Student: The target is a RelE/StbE family mRNA interferase toxin of a type II toxin-antitoxin system, from an unclassified Parcubacteria group member.

Its sequence is: MNIIVHPSFKKAYKKRIINNKKLAQKVDERVILFQTDPFHPLLKNHALTGKKQDQRAISATGDYRIVYAPLSDNRALLLDVGTHNQVY

The starting nanobody, numbered sequentially along its chain, is: DVQLVESGGGLVQPGGSLRLSCAASGRTSSIKIMGWFRQAPGKAREFVVAISRRGYTVDAVSLEGRFTISRDNAKNTVYLQINSLRPEDTAVYYCASSENDGPLLFLFSEGYDYWGQGTLVTVSS

Modelled complex:
Amino acid sequence: MNIIVHPSFKKAYKKRIINNKKLAQKVDERVILFQTDPFHPLLKNHALTGKKQDQRAISATGDYRIVYAPLSDNRALLLDVGTHNQVY
Amino acid sequence: DVQLVESGGGLVQPGGSLRLSCAASGRTSSIKIMGWFRQAPGKAREFVVAISRRGYTVDAVSLEGRFTISRDNAKNTVYLQINSLRPEDTAVYYCASSENDGPLLFLFSEGYDYWGQGTLVTVSS
Repeated sequence: MNIIVHPSFKKAYKKRIINNKKLAQKVDERVILFQTDPFHPLLKNHALTGKKQDQRAISATGDYRIVYAPLSDNRALLLDVGTHNQVY
Repeated sequence: DVQLVESGGGLVQPGGSLRLSCAASGRTSSIKIMGWFRQAPGKAREFVVAISRRGYTVDAVSLEGRFTISRDNAKNTVYLQINSLRPEDTAVYYCASSENDGPLLFLFSEGYDYWGQGTLVTVSS
């Protein structure tokens, strides 16, 4: 799985994740797992509903989620990262 | 500890293509990630694309798939193929490497340990 990064994801990561080293390591480990096996059970990969019906979420650690849009050719557009309340 | 040398920059016309190279030397076995950044005049340095040792890529969406990273592990070299060049692609392009395998840290310049000197790409009609 190759990743394309939207500016919204980069901003969210910088604001919410990058300065907490343990959290950043866990989020990064889940992105590695996502690239290797996007539907691994630990990711709890699931479709979103409503206005976000073309998007999916994976679980990073604890309450943290990564939101993405699936694209053709085994690619994913990363859109948001944060706690459940921040991304939904 | 790691030295990076970019090459392949130059003057091109809009719609053209260019292939940049970044050759790594020194402690190349420690490299986990290699990536490209660019800095246009008067702008902050921005992420372009990165590739992991396993070959997984991370791209910036704003580049619309026009930039393709590849690597030759035997030569410790990464390439950046830039297609459909536009005037806004005019920038100094920097190669960088990281000993860290955290894929999201390569979105930021702070995630990279070593940098090349840069190669200028100018796109003008």

All structures and effects on binding are a prediction model's presumably reasonable guesses, not measurements.

What does Y56I/T57E/L105Y do to the binder?

Tutor: Predicted binding is reduced, so the starting design remains the current lead. In CDR2, T57 hydrogen-bonds to target N2 and pairs backbones with target I3, and glutamate loses these bonds. I56 trades tyrosine's contacts with target Q35 and T36 for I32, while Y105 in CDR3 settles against target I18. The lost pairing is a plausible cause, though no substitution is isolated.

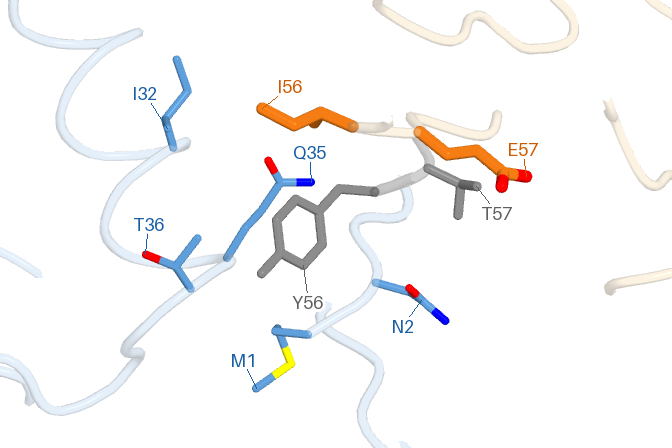
Y56I/T57E near target M1, N2, I32, Q35 and T36, with old side chains gray, new ones orange and target residues blue. Each close-up shows one of several predicted models, with close polar atoms joined by dashes; some don't hold up in repeat predictions, and the text doesn't count them.

Student: What about T57F/P103H/L107D?

Tutor: Predicted binding is much weaker, and the variant cannot be placed reliably on the target. Besides changing T57, it alters CDR3, where P103 rests against target D28, V31 and I32, and L107 against target V5 and F9. Putting charged aspartate beside that last, hydrophobic pair is probably costly.

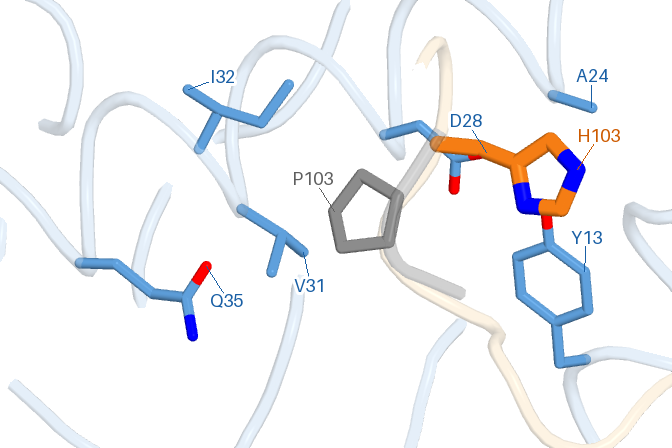
P103H, laid onto the earlier design's pose, near target D28, V31, I32 and Q35.

Student: And G55P/Y56K/P103R?

Tutor: This variant has weaker predicted binding. R103 keeps only target I32 from proline's patch, K56 merely grazes target Q35, and P55 makes no lasting contact. Binder T57 also loses a hydrogen bond to target N2. Flexible, charged side chains may cover the target helix less well than the rings they replace.

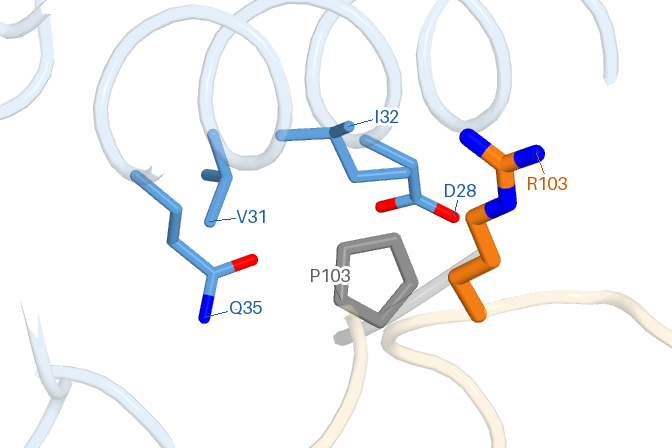
P103R beside target D28, V31, I32 and Q35.

Student: How does G102A fare?

Tutor: Predicted binding is improved, making this the current lead. Glycine at this CDR3 position hardly reaches target D28, whereas alanine sits against it. The added methyl group probably fills a little space, and it may also restrain the loop.

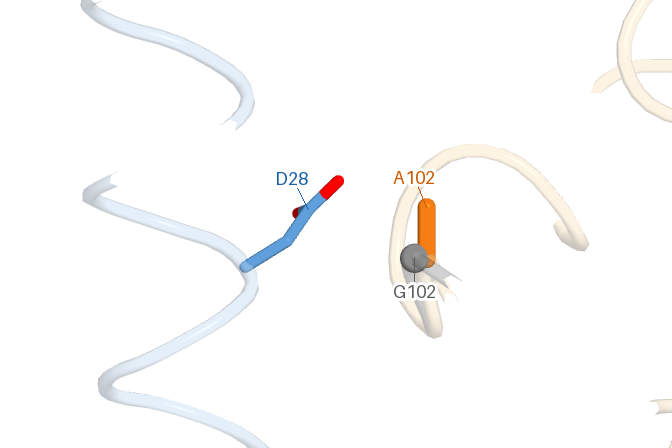
G102A beside target D28.

Student: What happens with L104I?

Tutor: Predicted binding is essentially unchanged, so leucine stays. Both isomers nestle among target F9, Y13, D28 and V31. The variant adds a backbone hydrogen bond to target D28 without evident benefit, and the pocket seems to accept either shape.

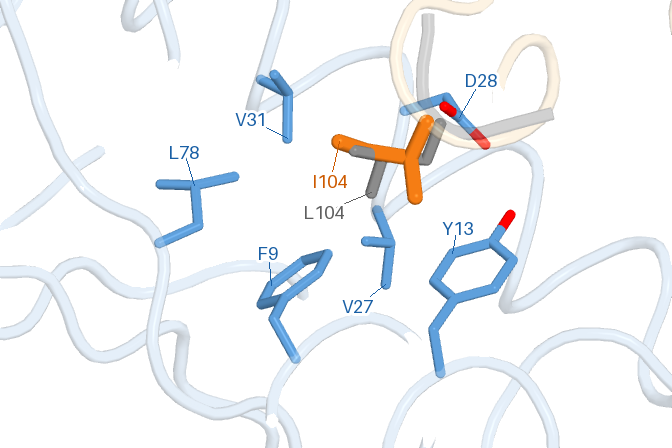
L104I among target F9, Y13, D28 and V31.

Student: And V58I, in CDR2?

Tutor: It leaves predicted binding about the same and is not kept. Valine and isoleucine both lie against target I3, and the extra carbon finds no new partner.

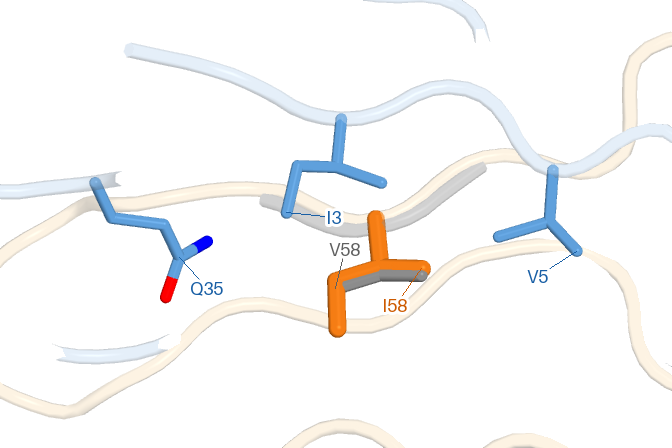
V58I near target I3, V5 and Q35.

Student: What comes of D59M/L104F/L107K?

Tutor: Predicted binding is reduced. M59 preserves the backbone pairing with target I3 and V5, and F104 reaches further, to target I3, V5 and L78, while leaving D28. K107 loses the backbone hydrogen bond to target K10 and brings a positive charge beside that lysine. Charge repulsion or crowding by the ring may outweigh the gains, which include a salt bridge from binder E64 to target R75.

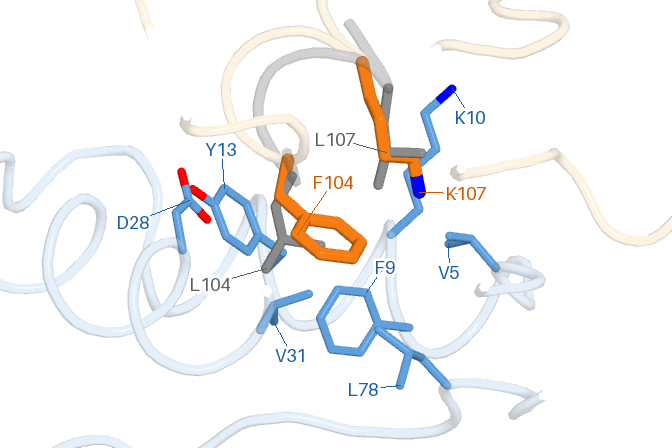
L104F/L107K among target V5, F9, K10, Y13, V31 and L78.

Student: How about K32Q, in CDR1?

Tutor: Predicted binding is stronger, and K32Q joins G102A in the current lead. Neither lysine nor glutamine consistently touches the target, so the contacts do not explain the gain.

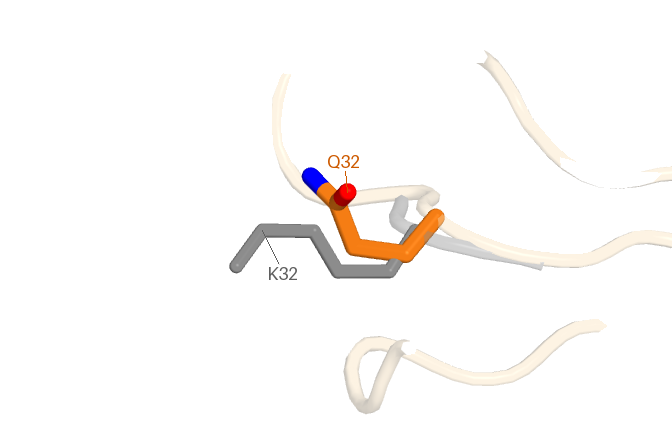
K32Q, with no target residue close enough to draw.

Student: What does F108D do?

Tutor: It weakens predicted binding. This CDR3 phenylalanine lies across target K10, Y13, K14 and I18, while aspartate only brushes K10. The lysines might seem to invite an acid, but their long hydrocarbon stems, together with tyrosine and isoleucine, apparently suit a broad nonpolar ring better.

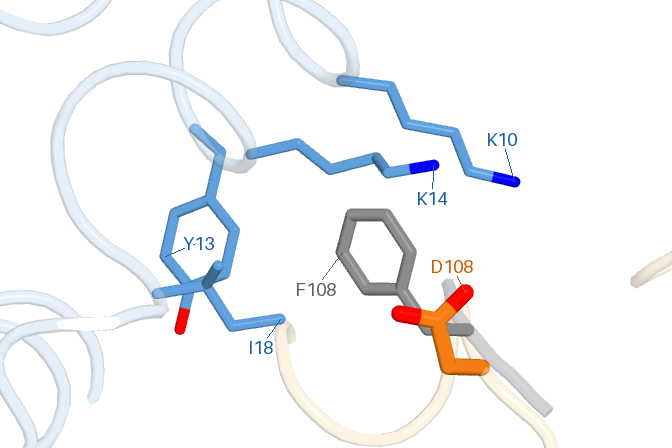
F108D beside target K10, Y13, K14 and I18.

Student: And N100R?

Tutor: Predicted binding is about unchanged, and the current lead stands. Although this position is in CDR3, neither residue engages the target in a sustained way.

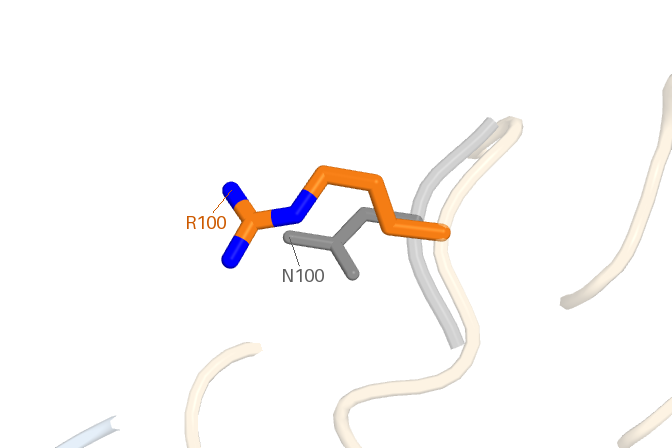
N100R, with no target residue near enough to show.

Student: What is the effect of L105R?

Tutor: There is no real change in predicted binding, so L105 stays. Arginine gives up leucine's contact with target I18 and only skims Y13 and D28, while binder P103 gains contact with target D28. The leucine side chain seems dispensable here.

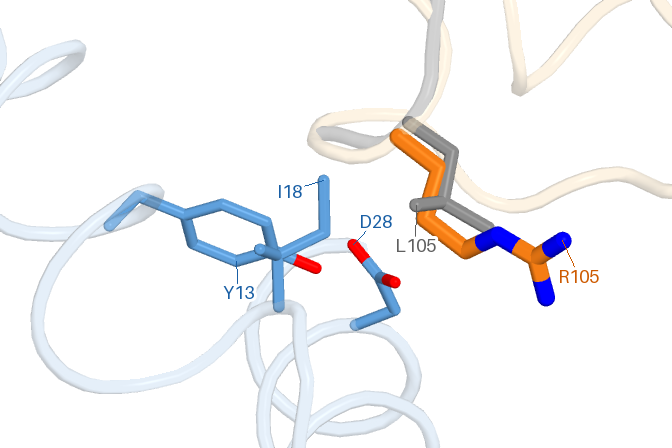
L105R near target Y13, I18 and D28.

Student: How does V58T/N100R/Y112W turn out?

Tutor: Predicted binding is improved, and all three substitutions enter the current lead. T58 touches target I3 as valine does, while R100 and W112 have no stable target partner. Binder L105 gains a backbone hydrogen bond to target D28, perhaps through a shift in CDR3. N100R alone is neutral, but the source of the combined gain is unresolved.

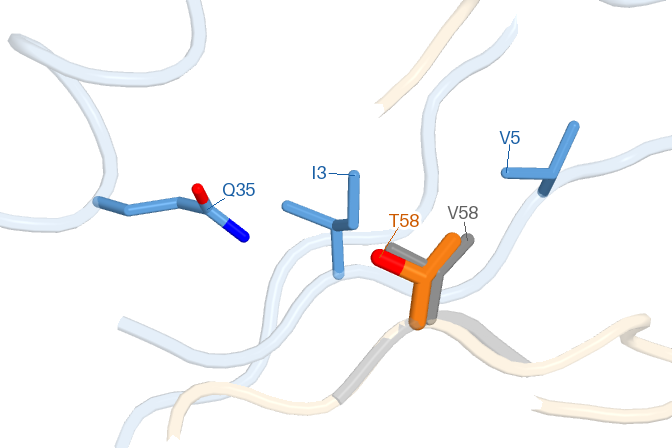
V58T near target I3, V5 and Q35.

Student: What about R54L/Y56R/D59P, all in CDR2?

Tutor: Predicted binding is greatly reduced, with no dependable arrangement of the complex. In the current lead, R54 grazes target T36, Y56 rests on target Q35, and D59 pairs backbones with target I3 and V5. Proline lacks an amide hydrogen and fits strands poorly, so it may break that pairing, though the other substitutions could contribute.

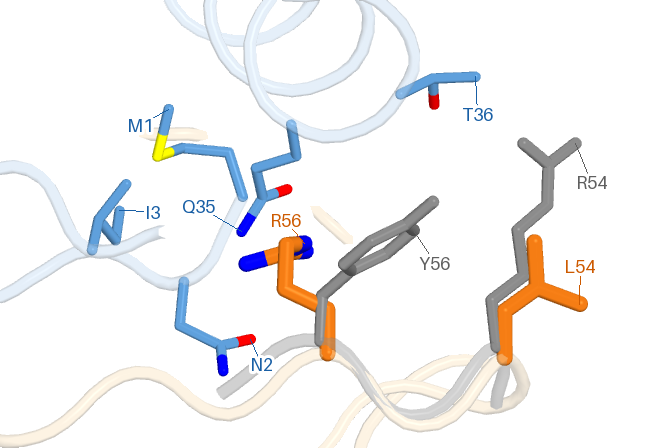
R54L/Y56R, laid onto the earlier design's pose, near target N2, I3, Q35 and T36.

Student: And T57H/P103A/F108Y?

Tutor: The variant has far weaker predicted binding. H57 keeps the backbone bonds to target N2 and I3, and Y108 keeps phenylalanine's contacts, adding a hydrogen bond to the backbone of target K10. A103 gains a backbone bond to target D28 but leaves I32. Nearby, binder D101 loses target I32, and binder A102 and L104 no longer rest against target D28. Removing proline may loosen the loop, but the contacts do not clearly account for so large a drop.

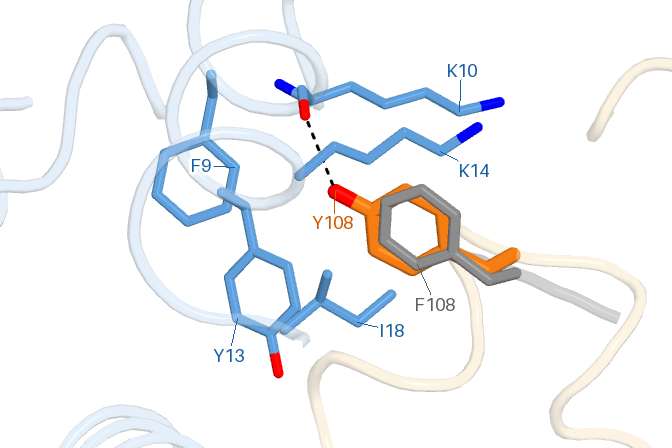
F108Y beside target F9, K10, Y13, K14 and I18.

Student: What happens with E99L?

Tutor: Predicted binding stays about level, so the substitution is not adopted. Neither residue at this CDR3 position makes a persistent contact with the target.

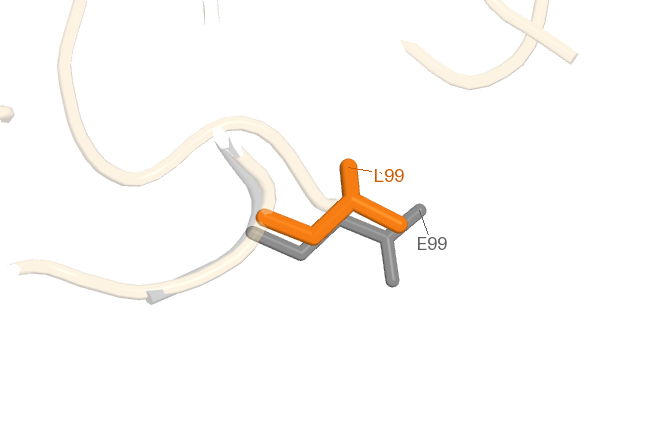
E99L, with no target residue within drawing range.

Student: And E99L/D101L/F106A?

Tutor: Together they give stronger predicted binding, and this variant becomes the current lead. L101 meets target I32 as aspartate does, but offers it a nonpolar partner, a plausible advantage. Binder P103 gains contact with target D28, and binder L107 with target F9. Positions 99 and 106 have no regular target contact before or after, yet could shape the loop, so D101L cannot take sole credit.

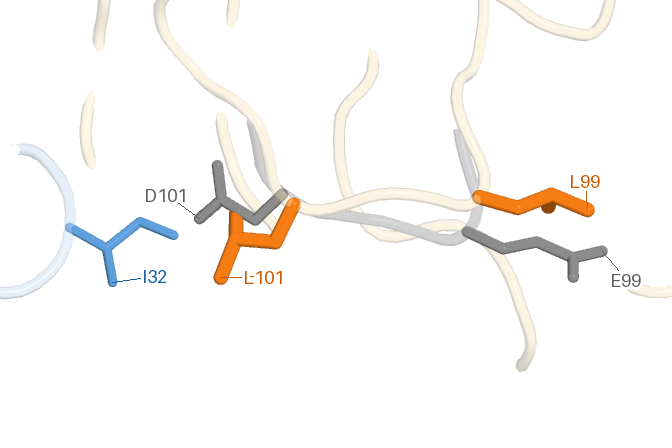
E99L/D101L, with target I32.

Student: How does G55E/L101Q/L107Y fare?

Tutor: Predicted binding is sharply reduced. Q101 largely withdraws from target I32. Y107 touches target V5 and K10 but loses leucine's contact with F9 and its backbone bond to K10. E55, like glycine, scarcely meets target N2. A poorer hydrophobic fit in CDR3 is a likely explanation.

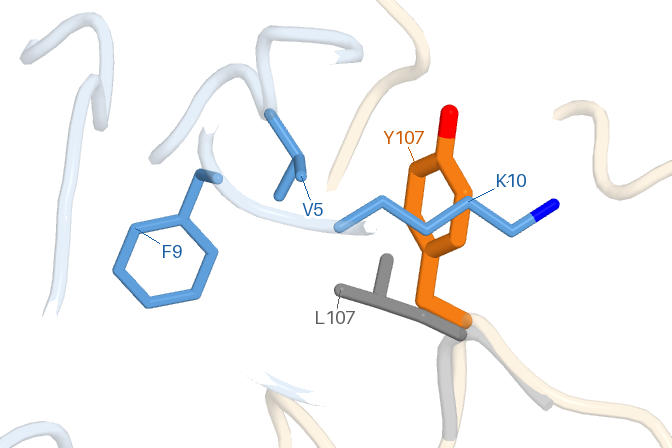
L107Y beside target V5, F9 and K10.

Student: What does P103Y do?

Tutor: Predicted binding is weaker. Tyrosine retains target V31 and I32 and adds a hydrogen bond to Q35, but leaves D28, and binder L104 loses its backbone bond to that same aspartate. This single substitution suggests that proline's compact, rigid shape matters more than an added polar contact.

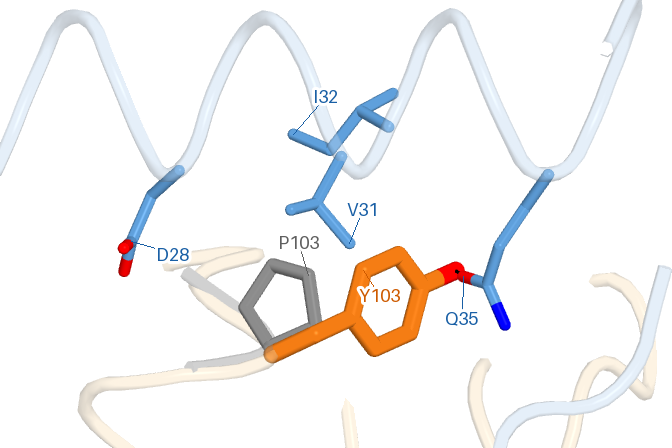
P103Y near target D28, V31, I32 and Q35.

Student: Which design comes out best overall?

Tutor: The current lead, carrying K32Q/V58T/E99L/N100R/D101L/G102A/F106A/Y112W. Its predicted binding is much stronger than the starting design's, and its interface is modelled with confidence.

Its sequence is: DVQLVESGGGLVQPGGSLRLSCAASGRTSSIQIMGWFRQAPGKAREFVVAISRRGYTTDAVSLEGRFTISRDNAKNTVYLQINSLRPEDTAVYYCASSLRLAPLLALFSEGWDYWGQGTLVTVSS

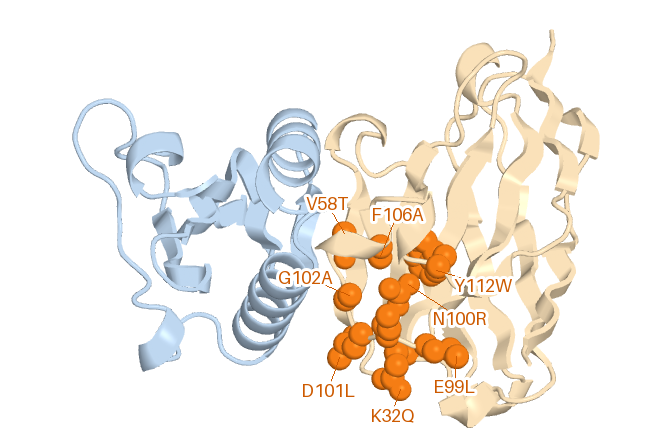
The whole final complex, with the target pale blue, the binder pale orange and side chains that differ from the start as orange spheres.

Student: What does this target want from a binder?

Tutor: The predictions favor backbone pairing combined with a hydrophobic loop. Binder T57, D59 and framework V61 hydrogen-bond along the target strand from N2 to V5, so this stretch needs residues compatible with strand pairing. Beside them, binder Y56 covers target Q35 and T36, and position 58 accepts beta-branched valine, isoleucine or threonine against target I3.

In CDR3, they favor nonpolar side chains fitted to the target's helices: L101 against target I32, small A102 against target D28, and rigid P103 over target D28, V31 and I32. Leucine or isoleucine at 104 suits the pocket of target F9, Y13 and V31, L107 covers target V5 and F9, and the F108 ring spans target K10, Y13, K14 and I18. Position 105 is more tolerant, and positions off the interface, such as binder 32, can matter for reasons the contacts leave open.

The clearest things to avoid are aspartate at 108 and tyrosine at 103. Every variant replacing Y56, T57, P103 or L107 has weaker predicted binding, as does the one with proline at 59, although most of that evidence comes from combined substitutions. Extra contacts alone do not ensure better predicted binding.